# Mutating a nanobody against a DUF309 domain-containing protein

The target is a DUF309 domain-containing protein from Cyanobacteriota: MDENIGLDLGIEQFNRQDFYACHDTLEAVWLEANPMEKNFYQGILQIAVAHYHLSNHNWRGAVTLLGEGIRRLRNFRPHHRGVDIENLFQTSALLLQDLQAIAPEKLPQWLDQASKEQLAPQIKVESK

The starting nanobody, numbered sequentially along its chain, is: EVQLVESGGGLVQAGGSLRLSCVASGITLIKAPMAWYRQPPGNERDWVATILVISTLYADSVKGRFTVSRDNAKNTLYLQMNSLEPEDTATYYCWDKRRNIWGQGTLVTVSS

Folding the sequences together gives this model.
């Protein structure tokens, strides 16, 4: 898949909360990416799968993949390939911090009371 | 030398409102996971509300009536209590989860 077309499609899927499709799209791009770009695609797809796990009440899966995805994106801040990685990194880090501070059995209550922004994360494309 | 000091408790009529404060010293409350608990007379300590970095959680019994908030400039945690009921009568404590530090509590009495 063309790297730019695959990235654009993966972002669109993420932004409509189609997290598993985002994972599949970016995994296909990741498989063919040069070594310097692999962590960029893997970091985004791991955050997508973390949100998939979150929506399925899988606290451990969400926390684990958020942490791994954030770590892989660290060196692509603030922007990479037109994507606002700083925003994705910071919002994901704050979410991870909150999830780690609750007991796993409270995840259903947290999901019931969570804001739309926390449940419908957005990847922003830099215009500058 | 870390201290949490609650204040703002008192006697209030049912249906009334009260705002509790929890002032921290020796630590910053910025981004700290904090909670409010309450202990009704002769009962165990019950969870009331938790404030995290970007989220808040409430016990079902207080959801919609109580609001937890944080003022970073004053290093203070607040609990705004509205539509108070006699069942809300308790000593209210703030708690720093990370450090396992409790305040000494402030008594709230809700009458008839």
């Amino acid at each position: 898949m063309d790297e730019n077309i695959g990235l654009d499609l993966g972002i669109e899927q993420f932004n409509r909360q189609d997290f598993y499709a985002c994972h599949d799209t970016l995994e296909a791009v990741w498989l063919e990416a040069n070594p310097m770009e692999k962590n960029f695609y893997q970091g985004i797809l791991q955050i997508a799968v973390a949100h998939y796990h979150l929506s399925n009440h899988n606290w451990r899966g969400a926390v684990t993949l958020l942490g791994e995805g954030i770590r892989r994106l660290r060196n692509f801040r603030p922007h990479h390939r037109g994507v606002d990685i700083e925003n994705l990194f910071q919002t994901s880090a704050l979410l991870l911090q909150d999830l780690q501070a609750i007991a796993p059995e409270k995840l259903p209550q947290w999901l019931d009371q969570a804001s739309k922004e926390q449940l419908a994360p957005q990847i922003k494309v830099e215009s500058k | 030398e870390v201290q949490l000091v609650e204040s703002g408790g008192g006697l209030v009529q049912a249906g009334g409102s009260l705002r509790l404060s929890c002032v921290a010293s020796g630590i910053t409350l910025i981004k700290a996971p904090m909670a409010w608990y309450r202990q009704p007379p002769g009962n165990e300590r019950d969870w009331v509300a938790t404030i995290l970095v970007i989220s808040t959680l409430y016990a079902d019994s207080v959801k919609g009536r109580f609001t937890v908030s944080r003022d970073n400039a004053k290093n203070t945690l607040y609990l705004q209590m509205n539509s108070l009921e006699p069942e809300d009568t308790a000593t209210y404590y703030c708690w720093d989860k990370r450090r396992n530090i409790w305040g000494q509590g402030t008594l709230v009495t809700v009458s008839s």

Every structure and effect reported here is a computed prediction, not a measurement.

1. The first round mutates the binder from L to I at position 29, in CDR1, and from K to G at position 97, in CDR3. L29 has no lasting contact with the target, while K97 hydrogen-bonds to the backbone of target A101. The variant is predicted to bind far more loosely than the template, meaning the best design so far, and is set aside. No reliable bound structure emerges, and the effects of the two mutations cannot be separated.

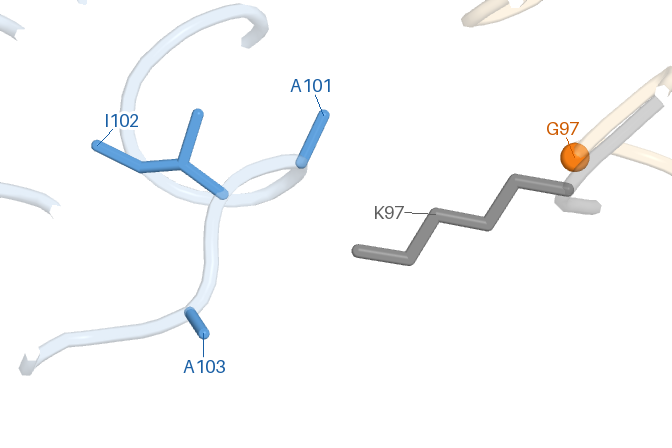
K to G at position 97 is overlaid on the template's pose near target A101, I102 and A103, with the old side chain gray, the new one orange and target residues blue. Only one of the repeated predictions is pictured each time, with dashes for its possible hydrogen bonds; the text goes by what most predictions agree on, which may be fewer bonds.

2. Two CDR2 mutations come next, L to V at position 52 and T to R at position 56. L52 rests against target D98, and T56 only grazes target Q113. The model suggests that the pair leaves affinity much lower than before, so the template stays. The variant's placement is uncertain. Valine may be too short to replace leucine, or the long, charged arginine may fit poorly.

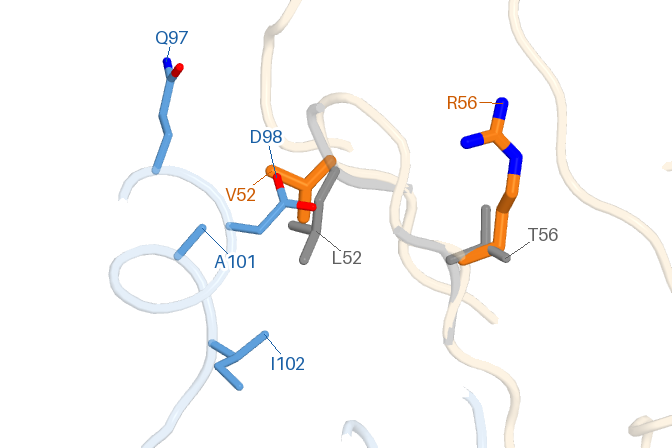
L to V at position 52 and T to R at position 56 are overlaid near target Q97, D98, A101 and I102.

3. This round makes a single mutation, K to S at position 97, replacing the side chain that reaches the backbone of target A101. Predicted binding is greatly weakened relative to the template, and lysine is retained. The new contacts cannot be trusted, but the loss belongs to this position alone. Lysine's reach, its charge or its influence on its own loop could each be what serine lacks.

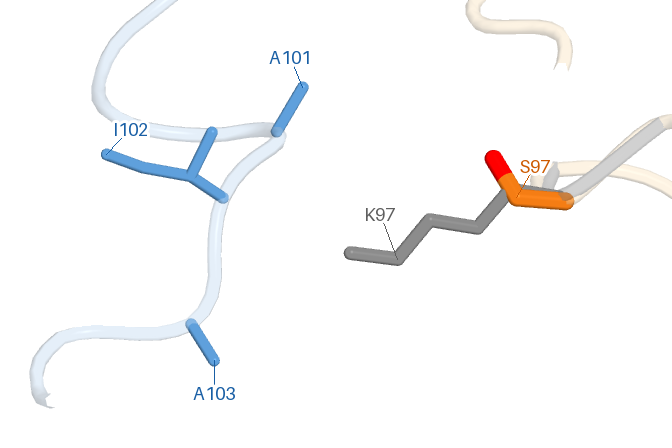
K to S at position 97 is overlaid near target A101, I102 and A103.

4. The mutations are L to F at position 57 in CDR2 and R to W at position 98 in CDR3. Binder L57 lies against target W110, whereas binder R98 has no consistent partner. The variant's modelled binding falls far short of the template's, and neither mutation is kept. No convincing complex forms in the prediction. A rigid phenyl ring may fit beside the target's tryptophan less easily than leucine does, although the second mutation could also be responsible.

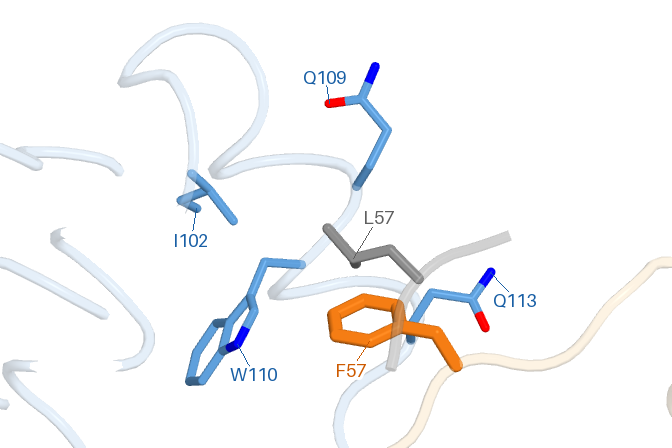
L to F at position 57 is shown with target I102, Q109, W110 and Q113.

5. The binder is changed from L to Y at position 52, where leucine leans on target D98. What follows is a large predicted impairment of binding, so leucine stays. With no dependable structure, the reason is an inference: a space that suits a medium-sized aliphatic side chain may not accept a long aromatic one tipped with a hydroxyl.

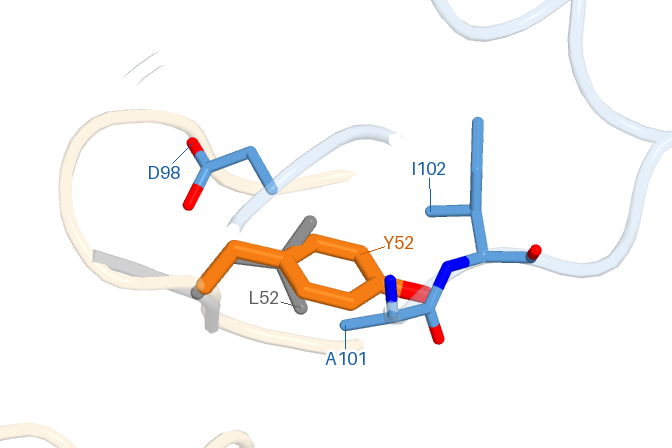
L to Y at position 52 is overlaid near target D98, A101 and I102.

6. Next is V to G at position 53, a CDR2 residue whose backbone hydrogen-bonds to target D98. This binder is expected to be much looser than the template and is dropped. Its position on the target is unresolved. Glycine has the backbone atoms needed for the same bond, but it also allows many more conformations, so the loop may hold its binding shape less well.

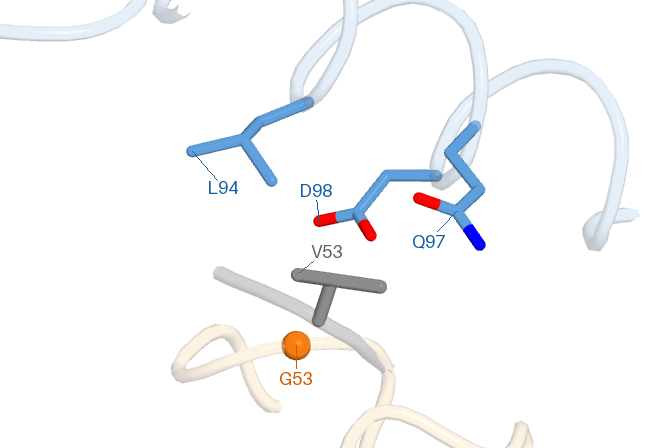
V to G at position 53 is overlaid near target L94, Q97 and D98.

7. This round combines L to N at position 52 with L to N at position 57. The leucines sit against target D98 and W110, respectively. The model puts affinity far lower than before and offers no clear binding arrangement, so both leucines remain. Asparagine is close to leucine in size but polar, which suggests that nonpolar character matters at one or both sites.

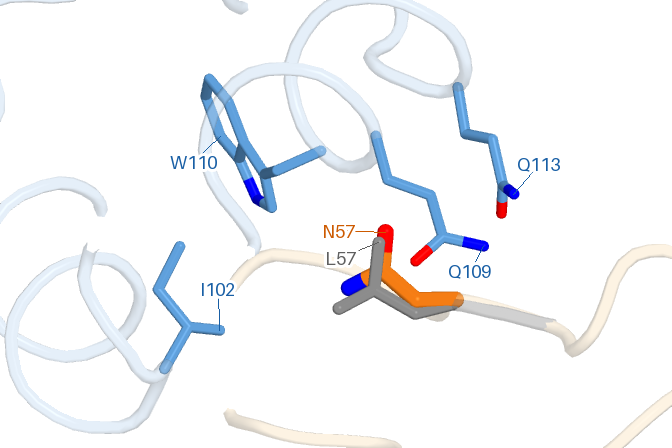
L to N at position 57 is overlaid near target I102, Q109, W110 and Q113.

8. The binder receives Y to L at position 58 and K to L at position 97. Y58, in CDR2, makes backbone hydrogen bonds to target Q109 and Q113, and K97 bonds to target A101. The computed verdict is sharply weakened binding, and the template is unchanged. The variant cannot be placed reliably. Since replacing K97 alone is costly in round 3, this result says little about the need for tyrosine's ring.

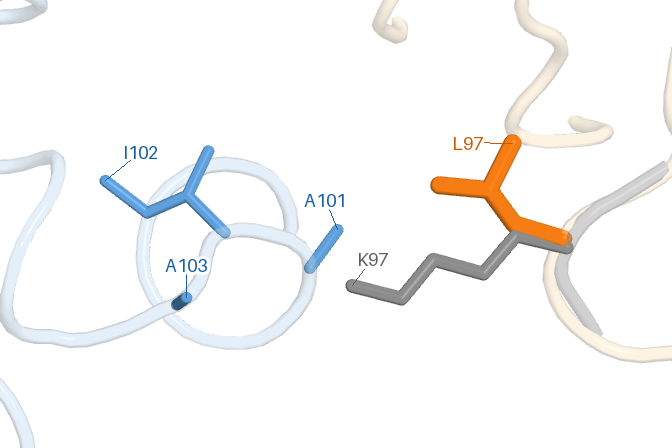
K to L at position 97 is overlaid near target A101, I102 and A103.

9. Here L to A at position 52 accompanies I to F at position 54. L52 touches target D98, while I54 nestles against target L94 and bonds to D98 through its backbone. In predicted binding, the variant badly underperforms the template and is discarded. Its contacts are undetermined. Shrinking one side chain while enlarging another may spoil the fit of CDR2 against the target helix, though either could suffice.

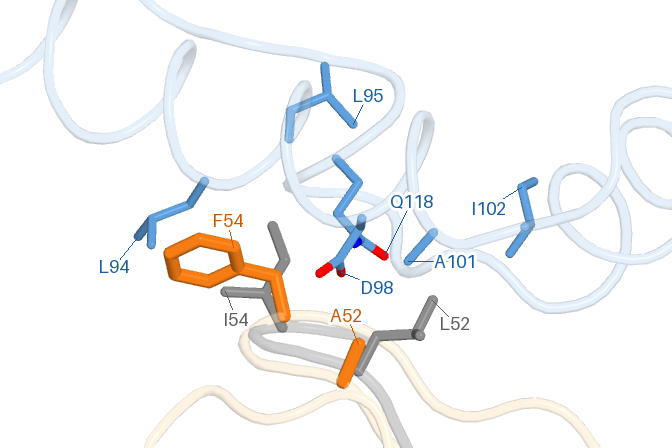
I to F at position 54 and L to A at position 52 are overlaid near target L94, L95, D98, A101, I102 and Q118.

10. The leucines that meet target D98 and W110 are mutated again, L to D at position 52 and L to G at position 57. Severe impairment of binding is predicted, with no credible complex, and the template stands. Aspartate would bring a negative charge close to the acidic D98, and glycine would leave no side chain against W110. As in round 7, lost nonpolar packing is a plausible cause.

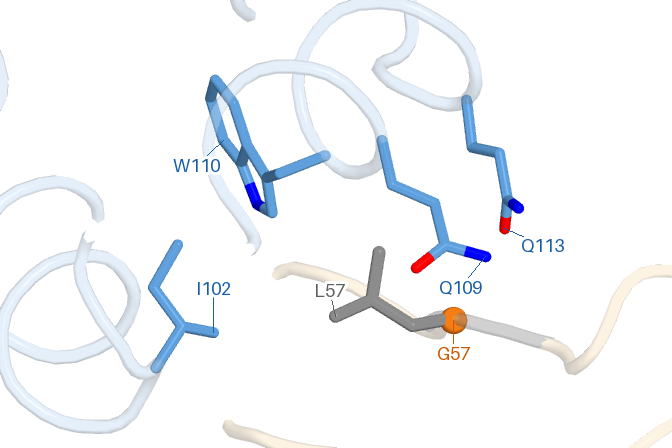
L to G at position 57 is overlaid near target I102, Q109, W110 and Q113.

11. This round pairs S to D at position 55 with Y to K at position 58. S55, in CDR2, hydrogen-bonds to target D98, W110 and Q118, adds a backbone bond to D98 and presses against W110. The Y58 backbone bonds to target Q109 and Q113. Binding is computed to be far looser than the template's, so both mutations are abandoned. No trustworthy contacts are available. Repulsion between the new aspartate and target D98 is possible, but so is harm from the lysine.

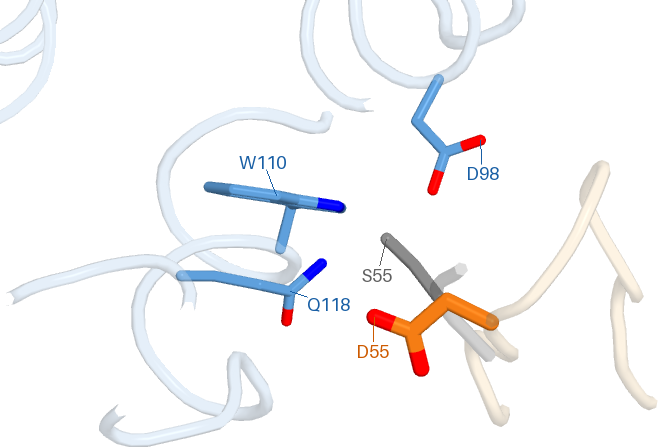
S to D at position 55 is overlaid near target D98, W110 and Q118.

12. The mutations are V to N at position 53 and K to V at position 97. The V53 backbone bonds to target D98, and K97 bonds to the backbone of target A101. According to the model, affinity ends up much lower than before, and the template is retained. The bound arrangement is uncertain. Losing K97 might explain the whole effect, so asparagine at position 53 cannot be judged separately.

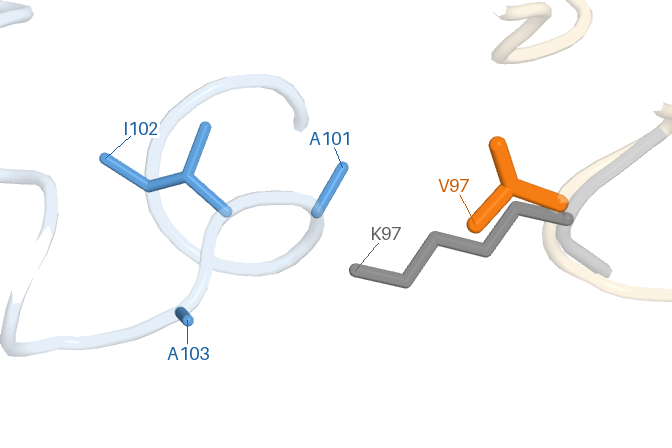
K to V at position 97 is overlaid near target A101, I102 and A103.

13. The sole mutation is V to A at position 53, whose backbone bonds to target D98. Predicted binding is improved, and this variant becomes the template. A53 preserves the backbone bond. In CDR1, binder K31 now lies against target L94 and makes a backbone hydrogen bond to target Q97, while binder P33 loses its contact with target A101. Alanine may be small enough to let the loops settle differently on the helix, while still restraining the backbone in a way that glycine cannot.

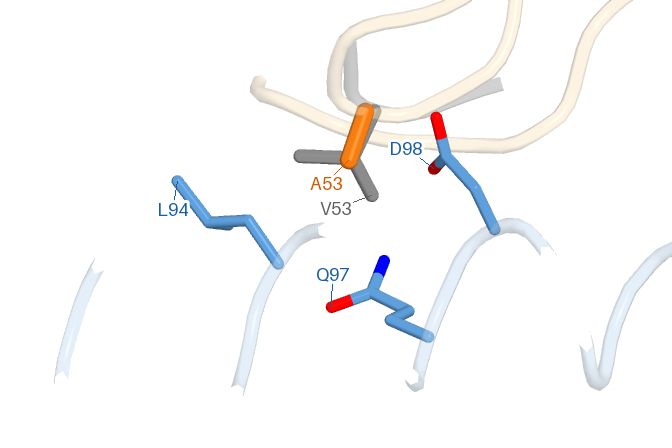
V to A at position 53 is shown with target L94, Q97 and D98.

14. The template, now carrying A53, receives S to N at position 55 and R to T at position 98. S55 hydrogen-bonds to target D98, W110 and Q118, while binder R98 just brushes target Q97. The variant's modelled binding outperforms the template's, and both mutations are carried forward. N55 keeps the backbone bond to target D98 and the packing against W110, exchanges serine's other hydrogen bonds for one to the W110 backbone, and reaches target A114. T98 has no persistent contact. Elsewhere, binder P33 regains target A101, binder L52 adds target I102, and binder A53 meets target Q97. The longer, neutral asparagine may suit this spot better, but removing the arginine could also help, and neither mutation is tested alone.

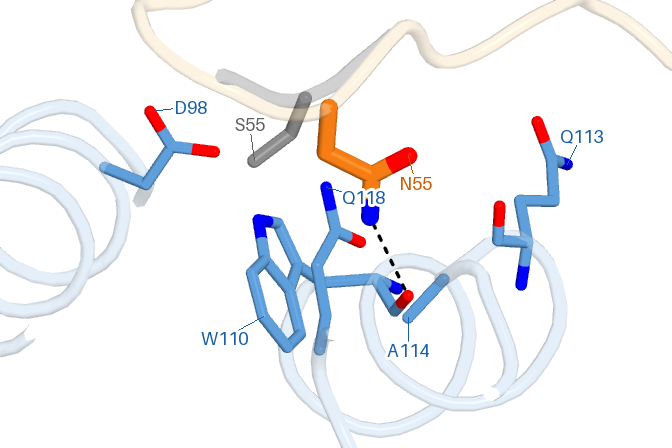
S to N at position 55 is shown with target D98, W110, Q113, A114 and Q118.

15. The binder, now with A53, N55 and T98, is changed from K to F at position 97. In this template the lysine only skims target A101. The predicted consequence is a major impairment of binding, so K97 stays. The variant has no well-defined placement, and such a faint contact does not explain so large a loss. Lysine may matter indirectly, through its charge or the shape of CDR3.

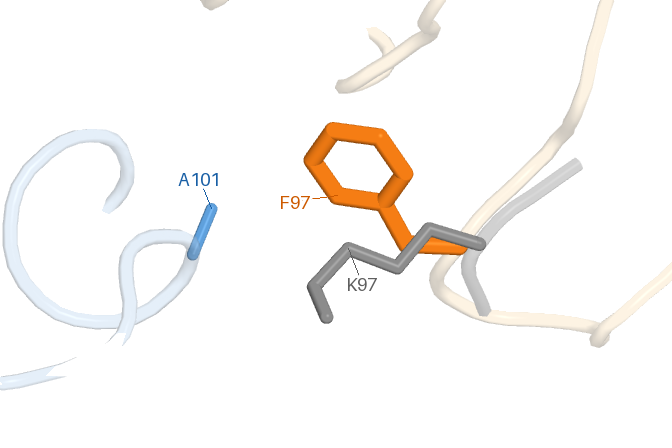
K to F at position 97 is shown with target A101.

16. This round makes I to Q at position 54 and L to T at position 57. I54 by now packs among target L94, L95, D98, W110 and Q118, with backbone bonds to D98 and Q118. L57 lies along target Q109, W110 and Q113. The variant is expected to bind far more loosely than the template and is not kept. Its contacts cannot be read with confidence, but both mutations put polar groups where aliphatic side chains cover nonpolar target surface, which probably makes burial less favorable.

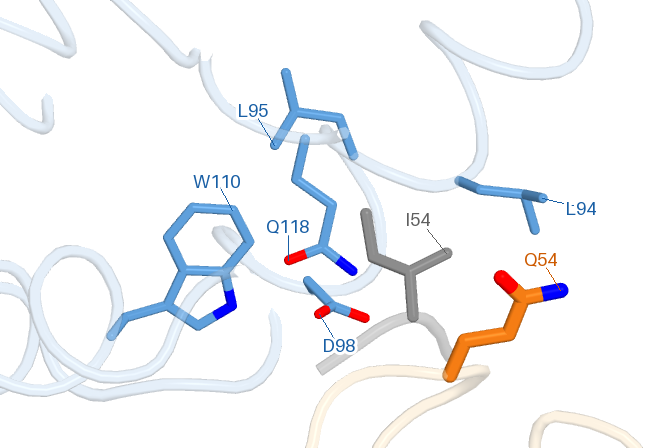
I to Q at position 54 is overlaid near target L94, L95, D98, W110 and Q118.

17. The mutations are T to F at position 56 and L to N at position 57. T56 makes only glancing contact with target Q113, while L57 covers target Q109, W110 and Q113. The model suggests that the pair leaves affinity far lower than before, and the template holds. No reliable complex is obtained. Losing leucine's fit against W110 would agree with the other rounds at position 57, although the bulky phenylalanine may contribute.

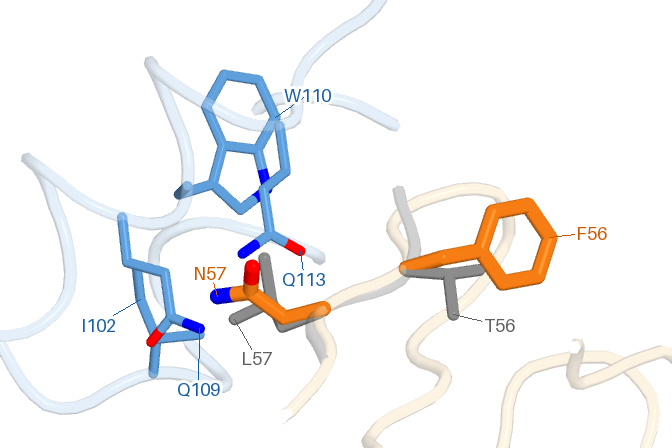
L to N at position 57 and T to F at position 56 are overlaid near target I102, Q109, W110 and Q113.

The best design overall comes from round 14 and carries V to A at position 53, S to N at position 55 and R to T at position 98. It is predicted to bind far better than the starting nanobody, with moderate confidence in the modelled interface.

Its sequence is: EVQLVESGGGLVQAGGSLRLSCVASGITLIKAPMAWYRQPPGNERDWVATILAINTLYADSVKGRFTVSRDNAKNTLYLQMNSLEPEDTATYYCWDKTRNIWGQGTLVTVSS

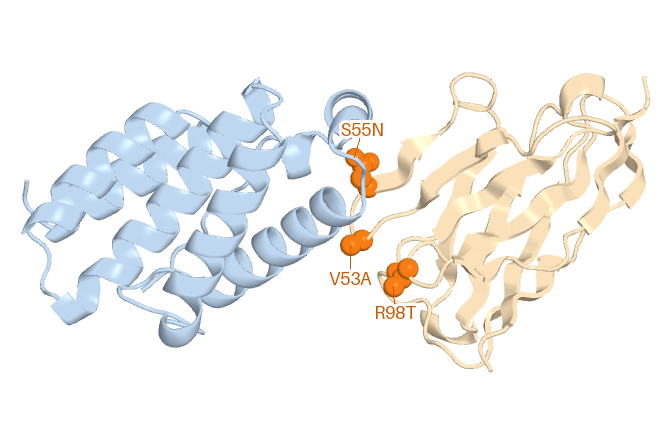
The whole final complex shows the target in pale blue and the binder in pale orange, with side chains that differ from the start as orange spheres.

For this target, the predictions favor a binder that lays CDR2 across the helical surface around target D98 and W110. The backbone of binder residues 53 to 55 hydrogen-bonds to D98, and that of binder Y58 to target Q109 and Q113, so loop shape probably matters alongside side-chain chemistry. Around this core, binder K31 meets target L94 and Q97, binder P33 meets target A101, and the framework residue K63 forms a salt bridge with target D112.

The favored side chains are medium-sized and aliphatic at binder positions 52, 54 and 57, namely leucine, isoleucine and leucine. Position 53 does best with alanine, ahead of both valine and glycine. A neutral hydrogen-bonding residue suits position 55, where asparagine is favored in combination with threonine at 98. Lysine is preferred at 97 despite its slight contact, since every variant that replaces it fares far worse.

The predictions argue most directly against tyrosine at 52, glycine at 53 and serine or phenylalanine at 97, each tested alone. From paired mutations, and so with less certainty, they also discourage placing acidic residues near target D98 and replacing the three aliphatic side chains with smaller, polar or aromatic ones.